Researcher: The target is the biotin carboxyl carrier protein of acetyl-CoA carboxylase from Clostridiaceae.

Target sequence: MDYKAIQELIKTLSQSNVTTLEIESDGVRIKMCKDENKRKSNNEVEFIKQDEKIENVSDDASTSIPKENEIVVDDKNIEIVKSPIVGTFYESSAPGKEPFVKVGSKVNVGDTLCIIEAMKLMNEITSEVNGEIVEILVENEDMVEYGQPIFKINTKS

Starting minibinder: GLRELIELAKIALKEIKKAENEEELEERIRIYNRLARMMMEEIDKDDVSEKELEEARKITMEINAEIARKEKEFEERRNQ

In silico complex, binder last:
Amino acid sequence: MDYKAIQELIKTLSQSNVTTLEIESDGVRIKMCKDENKRKSNNEVEFIKQDEKIENVSDDASTSIPKENEIVVDDKNIEIVKSPIVGTFYESSAPGKEPFVKVGSKVNVGDTLCIIEAMKLMNEITSEVNGEIVEILVENEDMVEYGQPIFKINTKS
Amino acid sequence: GLRELIELAKIALKEIKKAENEEELEERIRIYNRLARMMMEEIDKDDVSEKELEEARKITMEINAEIARKEKEFEERRNQ
């Protein structure tokens, strides 16, 4: 059962994106799927890594511009709202309407943040926390996947 | 077609139920995400039968709920 299920999922994955993963979907365990071929041991990487390799940097003049100044979010109080389904993100209930929330909006538990349409059903995504929207990570009408971050909410203690 | 994808989704549900840690779950979610995108693509091509659409909704809702349950279970485990 498990083996067959994995085989079929790998086959589906191969047909959509990866080229080598679709090996004869039959009795073939694809450890060549690039994403998850952890094999049973990863210690060989440890060996090679510790071997005298210092080719990482020749000069160190590179860090003179720590310019990544966007909001370094201390994740102590940041709640990330992730999509609970695969679907299409809508920021409002209909085209032309105001978004449910914007960066800076204050939200309470139960407030609607967006709609994700999947399988011709509209699903309201509500906040599970009280807080303030600090970032919206997707744009209206974007497709989103299960688990994809959509909002960052500062819950501030 | 959508029928084949629905059957694959049923298998994906069983595999997700078997995940024992976050790493396994994340791997299975990635596979499910591709499957679900393919299902949506099939639904967008042509109006599939109402019956198939309902089956697709049902299985994807079950998968989403199971993943959420697993994520919460593992999150609680981490917090303890």

Modeller: All structures and binding outcomes here are computed, not measured.

Researcher: What do Lys18→Ile, Arg34→Ala and Leu53→Phe do to the binder?

Modeller: Lys18 grazes the target's Met1 and Asp2, Arg34 has no stable contact, and Leu53 brushes target Met119 and Lys120. The variant underperforms in silico. Phe53 packs against that pair, but the binder shifts and its Arg57 loses a hydrogen bond to the Met119 backbone. The ring may be too bulky there.

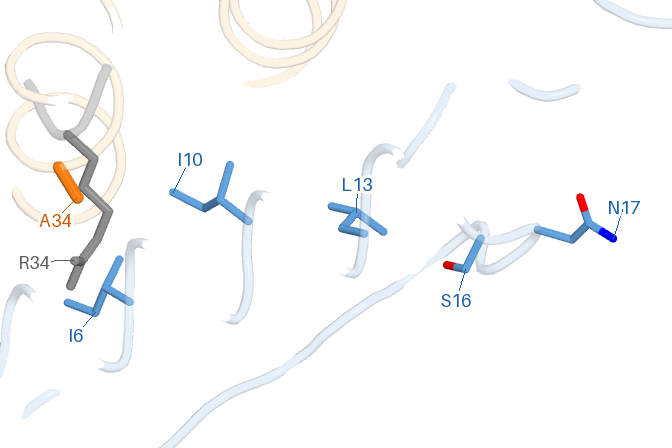
Arg34→Ala near target Ile10, Leu13 and Asn17, with the old side chain gray, the new one orange and target residues blue. In every panel, a dashed line is a polar contact in that particular model; the description keeps to bonds found in a majority of the models.

Researcher: What about Leu53→Ile with Ile67→Tyr?

Modeller: Leu53 skims target Met119 and Lys120, while Ile67, also in helix 3, rests on target Tyr146. Predicted binding is weaker. Tyr67 keeps that contact, but the binder moves, losing its Glu71 hydrogen bond to Tyr146 and packing on target Met143 and Ile85. A second ring may crowd Tyr146.

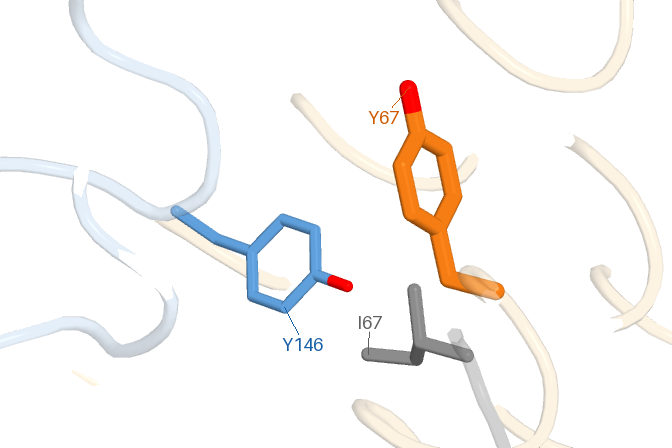
Ile67→Tyr beside target Tyr146.

Researcher: And Glu15→His, Met40→Leu and Asn64→Phe?

Modeller: Glu15 touches target Ala5. Met40, in helix 2, covers target Val86, Gly87, Met119 and Met143, and Asn64 meets target Ile85 and Tyr146. This variant is predicted to bind far more weakly. No reliable pose emerges, so the cause is unclear, though two central positions change at once.

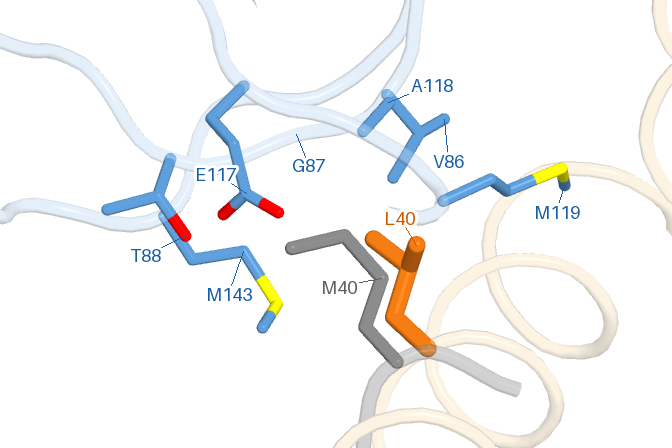
Met40→Leu among target Val86, Gly87, Met119 and Met143.

Researcher: How do Arg30→Asn, Met40→Lys and Leu53→Tyr fare?

Modeller: Arg30 has no lasting contact, Met40 fills that nonpolar patch, and Leu53 lies at its edge. The set is predicted to impair binding severely, leaving no trustworthy pose. Burying lysine's charge against valine and methionines is a plausible cost.

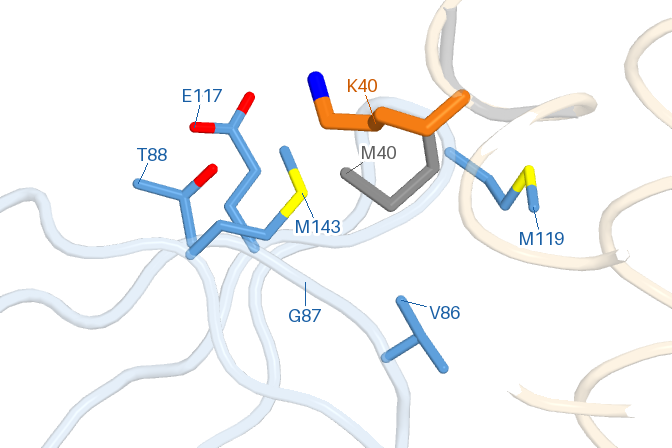
Met40→Lys laid onto the parent's pose, near target Val86, Met119 and Met143.

Researcher: Suppose we take Leu8→Ile and Arg57→Lys.

Modeller: Leu8, in helix 1, touches target Thr12. Arg57 lies along target Met119 and Leu121 and hydrogen-bonds to the Met119 backbone. The pair underperforms the parent in silico. Ile8 loses contact, and Lys57 keeps the packing without the bond, perhaps because lysine lacks arginine's reach and multiple donors.

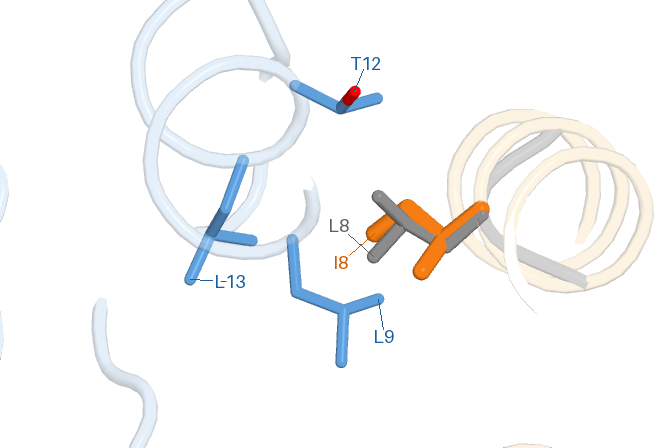
Leu8→Ile near target Leu9, Thr12 and Leu13, with the parent laid onto the new pose.

Researcher: What happens with Ile29→Tyr, Asn64→Phe and Glu71→Trp?

Modeller: All three original residues touch target Tyr146, and Glu71 hydrogen-bonds to it. Predicted binding drops sharply, with no credible placement of the binder. Three added rings may overfill the space, and tryptophan cannot accept a hydrogen bond as glutamate does.

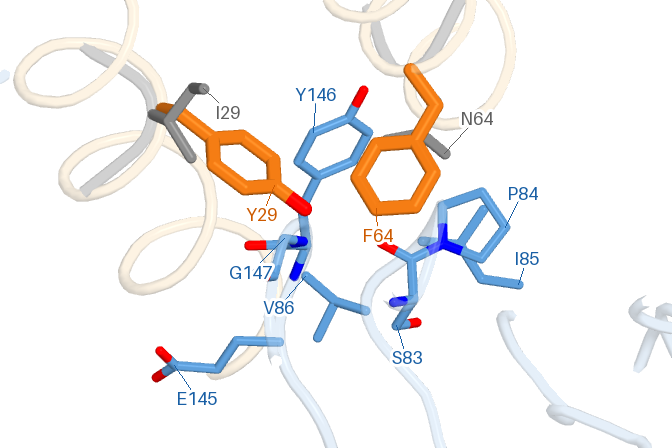
Asn64→Phe and Ile29→Tyr laid onto the parent's pose, around target Ile85 and Tyr146.

Researcher: And Glu15→His, Glu27→Arg and Asn33→Lys?

Modeller: Glu15 meets target Ala5, and Glu27 has no steady partner. Asn33 sits against target Glu145 and Tyr146, hydrogen-bonding to the latter's backbone. The variant underperforms badly in silico and finds no dependable pose. Lysine might seem suited to Glu145, but a short amide probably fits that backbone better.

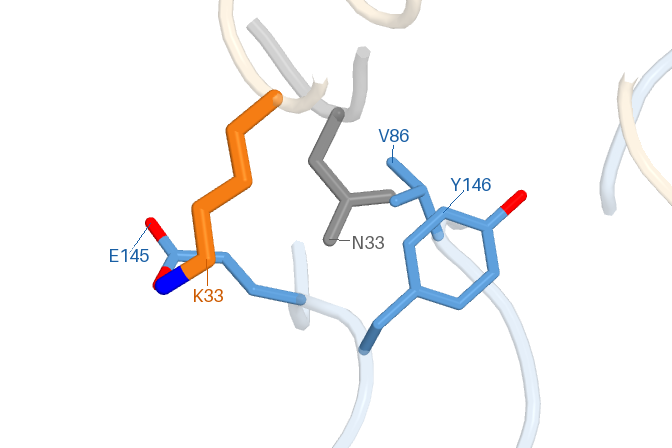
Asn33→Lys near target Val86, Glu145 and Tyr146.

Researcher: What does Arg34→Ala do alongside Arg57→Tyr?

Modeller: Arg34 holds nothing firmly, whereas Arg57 bonds to the target's Met119 backbone. The pair is predicted to impair binding. Tyr57 still packs on Met119 and Leu121 and gains a hydrogen bond to target Asn123, but the pose shifts. The new bond apparently cannot make up for the old one.

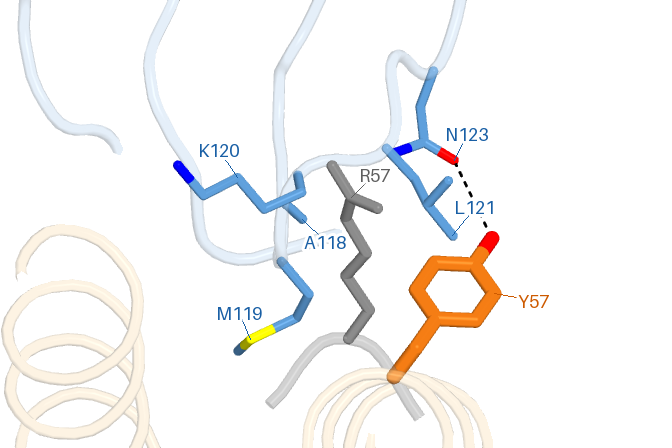
Arg57→Tyr near target Met119, Leu121 and Asn123.

Researcher: How about Leu8→Tyr, Glu15→Arg and Leu53→Val?

Modeller: Leu8 and Glu15 touch target Thr12 and Ala5, and Leu53 grazes Met119 and Lys120. The variant is predicted to bind more weakly. Tyr8 moves to target Leu9, Arg15 finds no partner, and Val53 only brushes Met119. These peripheral changes give no clear explanation.

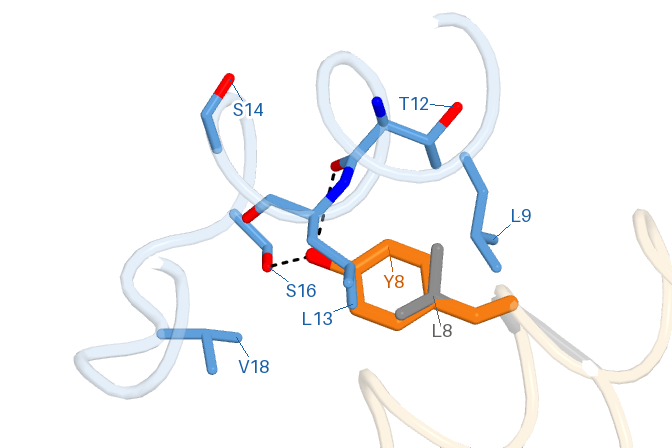
Leu8→Tyr near target Leu9, Thr12 and Leu13, with the parent laid onto the new pose.

Researcher: What about Gly1→Ser with Met40→Ile?

Modeller: Gly1 makes no stable contact, while Met40 spans target Val86, Gly87, Met119 and Met143. This variant outperforms in silico and becomes the parent. Ile40 keeps all but Gly87 as the binder resettles, and Ser1 stays free. Isoleucine is the likelier contributor, though it is not isolated. The earlier leucine result suggests shape may matter beyond hydrophobicity, but other mutations cloud that comparison.

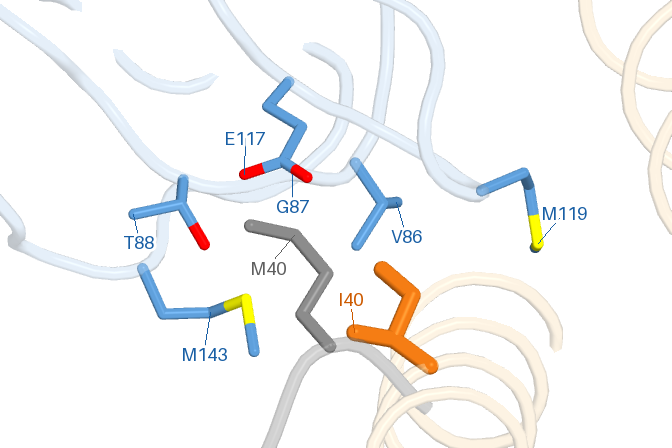
Met40→Ile against target Val86, Met119 and Met143.

Researcher: On that parent, what do Asn33→Phe and Thr60→Val do?

Modeller: Asn33 bonds to the target's Tyr146 backbone, and Thr60 touches target Met119. Predicted binding is much weaker, with no convincing pose. Phenylalanine's side chain cannot make that bond, which fits the lysine result, although valine could share the blame.

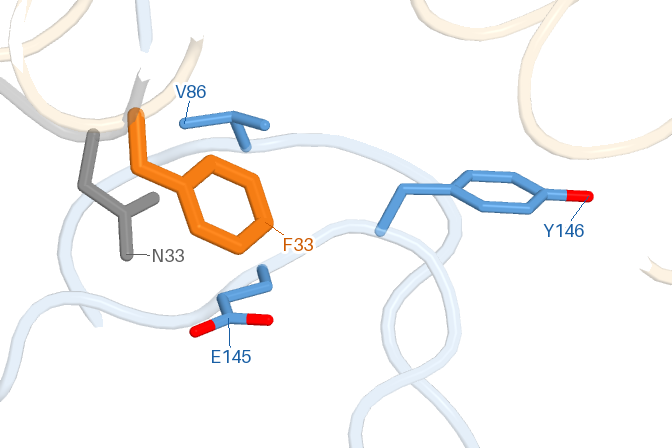
Asn33→Phe near target Val86, Glu145 and Tyr146.

Researcher: And Ile11→Leu, Ile29→Val and Arg57→Tyr?

Modeller: Ile11 touches target Gln7, Ile29 now only grazes target Tyr146, and Arg57 holds the Met119 backbone. The variant underperforms by a wide margin in silico. Leu11 moves to target Ile6, Val29 still grazes Tyr146, and binder Asn33 stops packing on it. Tyr57 lacks the backbone bond and this time gains none with Asn123, which may explain part of the drop.

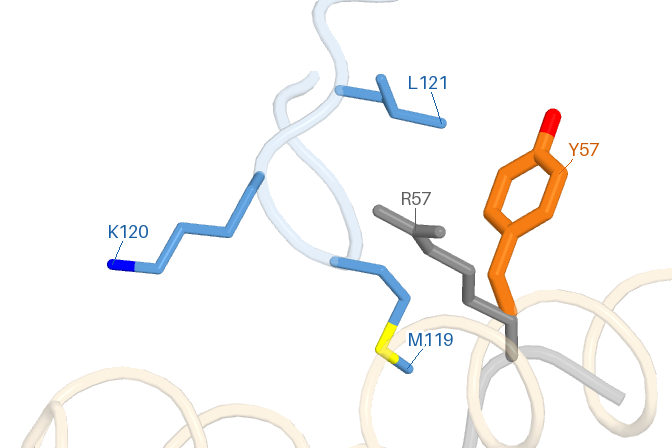
Arg57→Tyr beside target Met119, Lys120 and Leu121.

Researcher: What comes of Lys45→Arg, Asn64→Tyr and Ile67→Met?

Modeller: Lys45 has no steady partner, and Asn64 and Ile67 both lean on target Tyr146. The trio is predicted to improve binding and is carried forward. Tyr64 packs on target Ile85, Val86 and Tyr146 and hydrogen-bonds to the Val86 backbone. Met67 stays on Tyr146, and binder Ile29 regains it. Phenylalanine lacks the hydroxyl for that bond, which may help explain the Phe64 results, though flexible Met67 could also be making room.

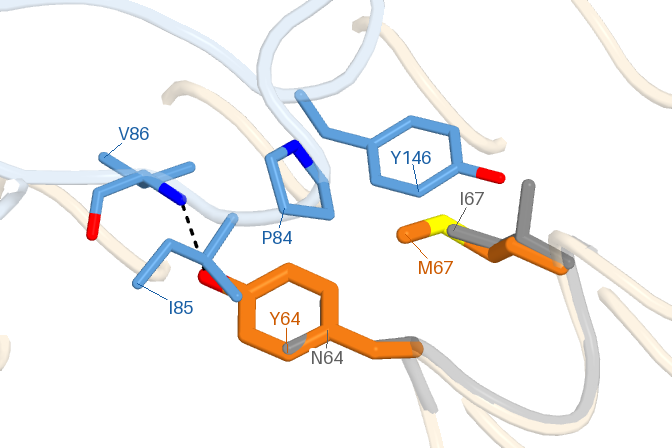
Asn64→Tyr and Ile67→Met near target Ile85, Val86 and Tyr146, with the old parent laid onto the new pose.

Researcher: How does Ala36→Met fare with Ala68→Pro?

Modeller: Ala36 sits against target Val86, and the Ala68 backbone hydrogen-bonds to target Tyr146. The pair is predicted to bind more weakly than the new parent. Met36 also reaches target Met119, Pro68 swaps the bond for packing, and the pose shifts. Either crowding or the lost bond could be responsible.

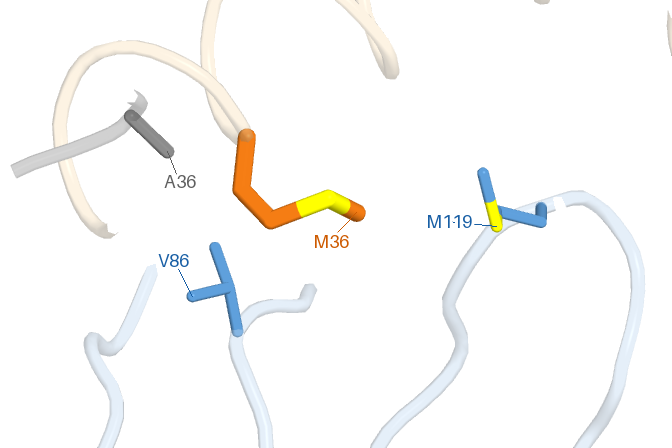
Ala36→Met beside target Val86 and Met119.

Researcher: And Ala36→Met with Arg3→Met and Lys18→Glu?

Modeller: Only Ala36 has a steady contact, with target Val86. This combination underperforms in silico too. Met36 again reaches target Met119, while binder Met39 loses it. As the other two positions stay clear of the target, I infer that position 36 needs a small side chain.

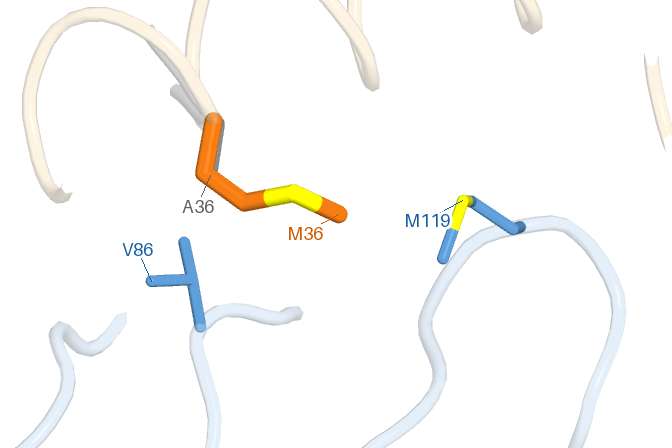
Ala36→Met near target Val86 and Met119.

Researcher: What about Leu8→Glu, Thr60→Ala and Ala68→Pro?

Modeller: Leu8 now touches target Ile30, Thr60 meets target Met119, and Ala68 bonds to target Tyr146. The variant is predicted to bind more tightly and becomes the parent. Glu8 leaves the interface, Ala60 keeps Met119, and Pro68 packs on Tyr146. Alanine may let helix 3 settle closer, but no mutation is isolated. Proline is evidently tolerated here, which points further to Met36 in the earlier pairing.

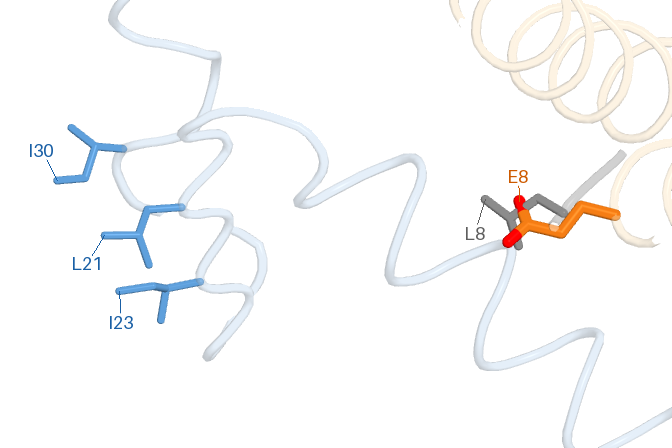
Leu8→Glu near target Leu21, Ile23 and Ile30.

Researcher: And Arg28→Glu, Ile40→Arg and Ala60→Lys?

Modeller: Arg28 has no stable contact, Ile40 now covers target Val86, Ala118 and Met143, and Ala60 touches target Met119. These mutations are predicted to impair binding greatly, and no reliable pose remains. Two long, charged side chains probably suit this snug nonpolar patch poorly.

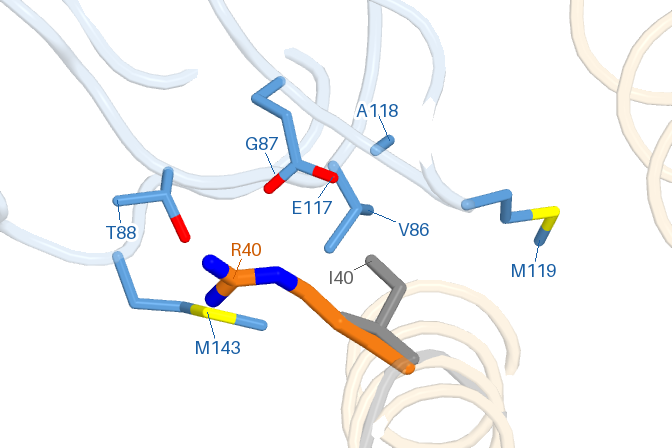
Ile40→Arg laid onto the parent's pose, near target Val86, Ala118 and Met143.

Researcher: What do Lys14→His, Glu27→Asp and Arg34→Gln do?

Modeller: Arg34 brushes target Ser14, and the other two have no steady partners. The variant roughly matches the parent in silico, so the parent stays. The pose shifts, but none of the new residues holds the target, consistent with positions outside the main interface.

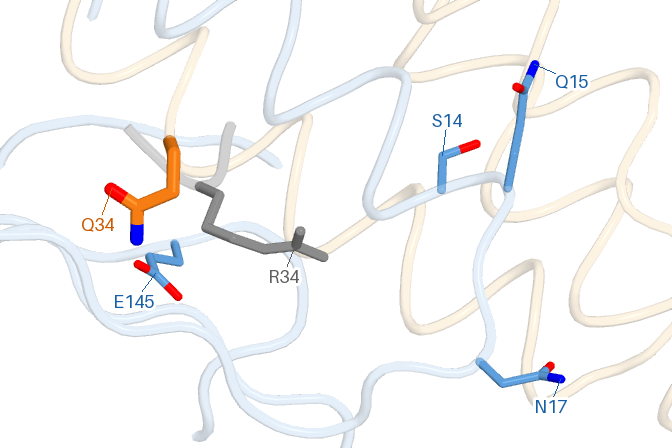
Arg34→Gln near target Ser14, Gln15 and Glu145.

Researcher: Which design is best overall?

Modeller: The one carrying Gly1→Ser, Leu8→Glu, Met40→Ile, Lys45→Arg, Thr60→Ala, Asn64→Tyr, Ile67→Met and Ala68→Pro. It far outperforms the start in silico, with a confidently predicted interface.

Its sequence: SLRELIEEAKIALKEIKKAENEEELEERIRIYNRLARMMIEEIDRDDVSEKELEEARKIAMEIYAEMPRKEKEFEERRNQ

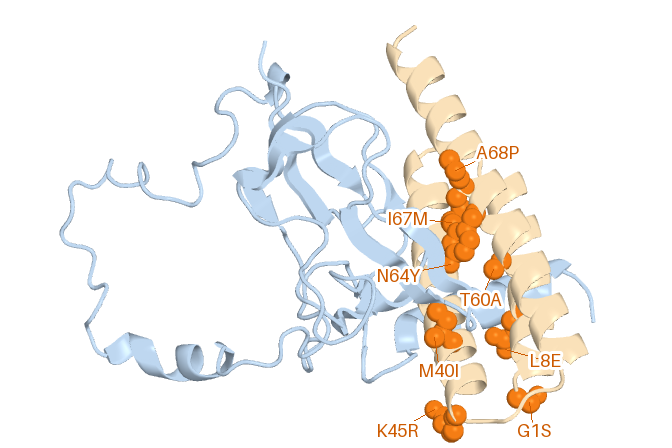
The whole final complex, with the target pale blue, the binder pale orange and side chains that differ from the start as orange spheres.

Researcher: What does this target want from a binder?

Modeller: The predictions favor helices 2 and 3 enclosing the target's Val86, Met119 and Tyr146. On the binder, they favor nonpolar Ile40 over Val86, small residues at 36 and 60, and Met39, Ile43 and Leu53 around Met119. Ile29, Met67 and Pro68 pack around Tyr146.

They also favor hydrogen bonds to the target's backbone, from binder Asn33 to Tyr146, Arg57 to Met119 and Tyr64 to Val86. Binder Glu71 adds a bond to Tyr146, and Arg37 a salt bridge to target Glu145.

They disfavor charge at 40 or 60, bulk at 36, replacing Asn33 or Arg57, and rings around Tyr146 that add no hydrogen bond. Since the mutations came in groups, each single-position preference remains an inference.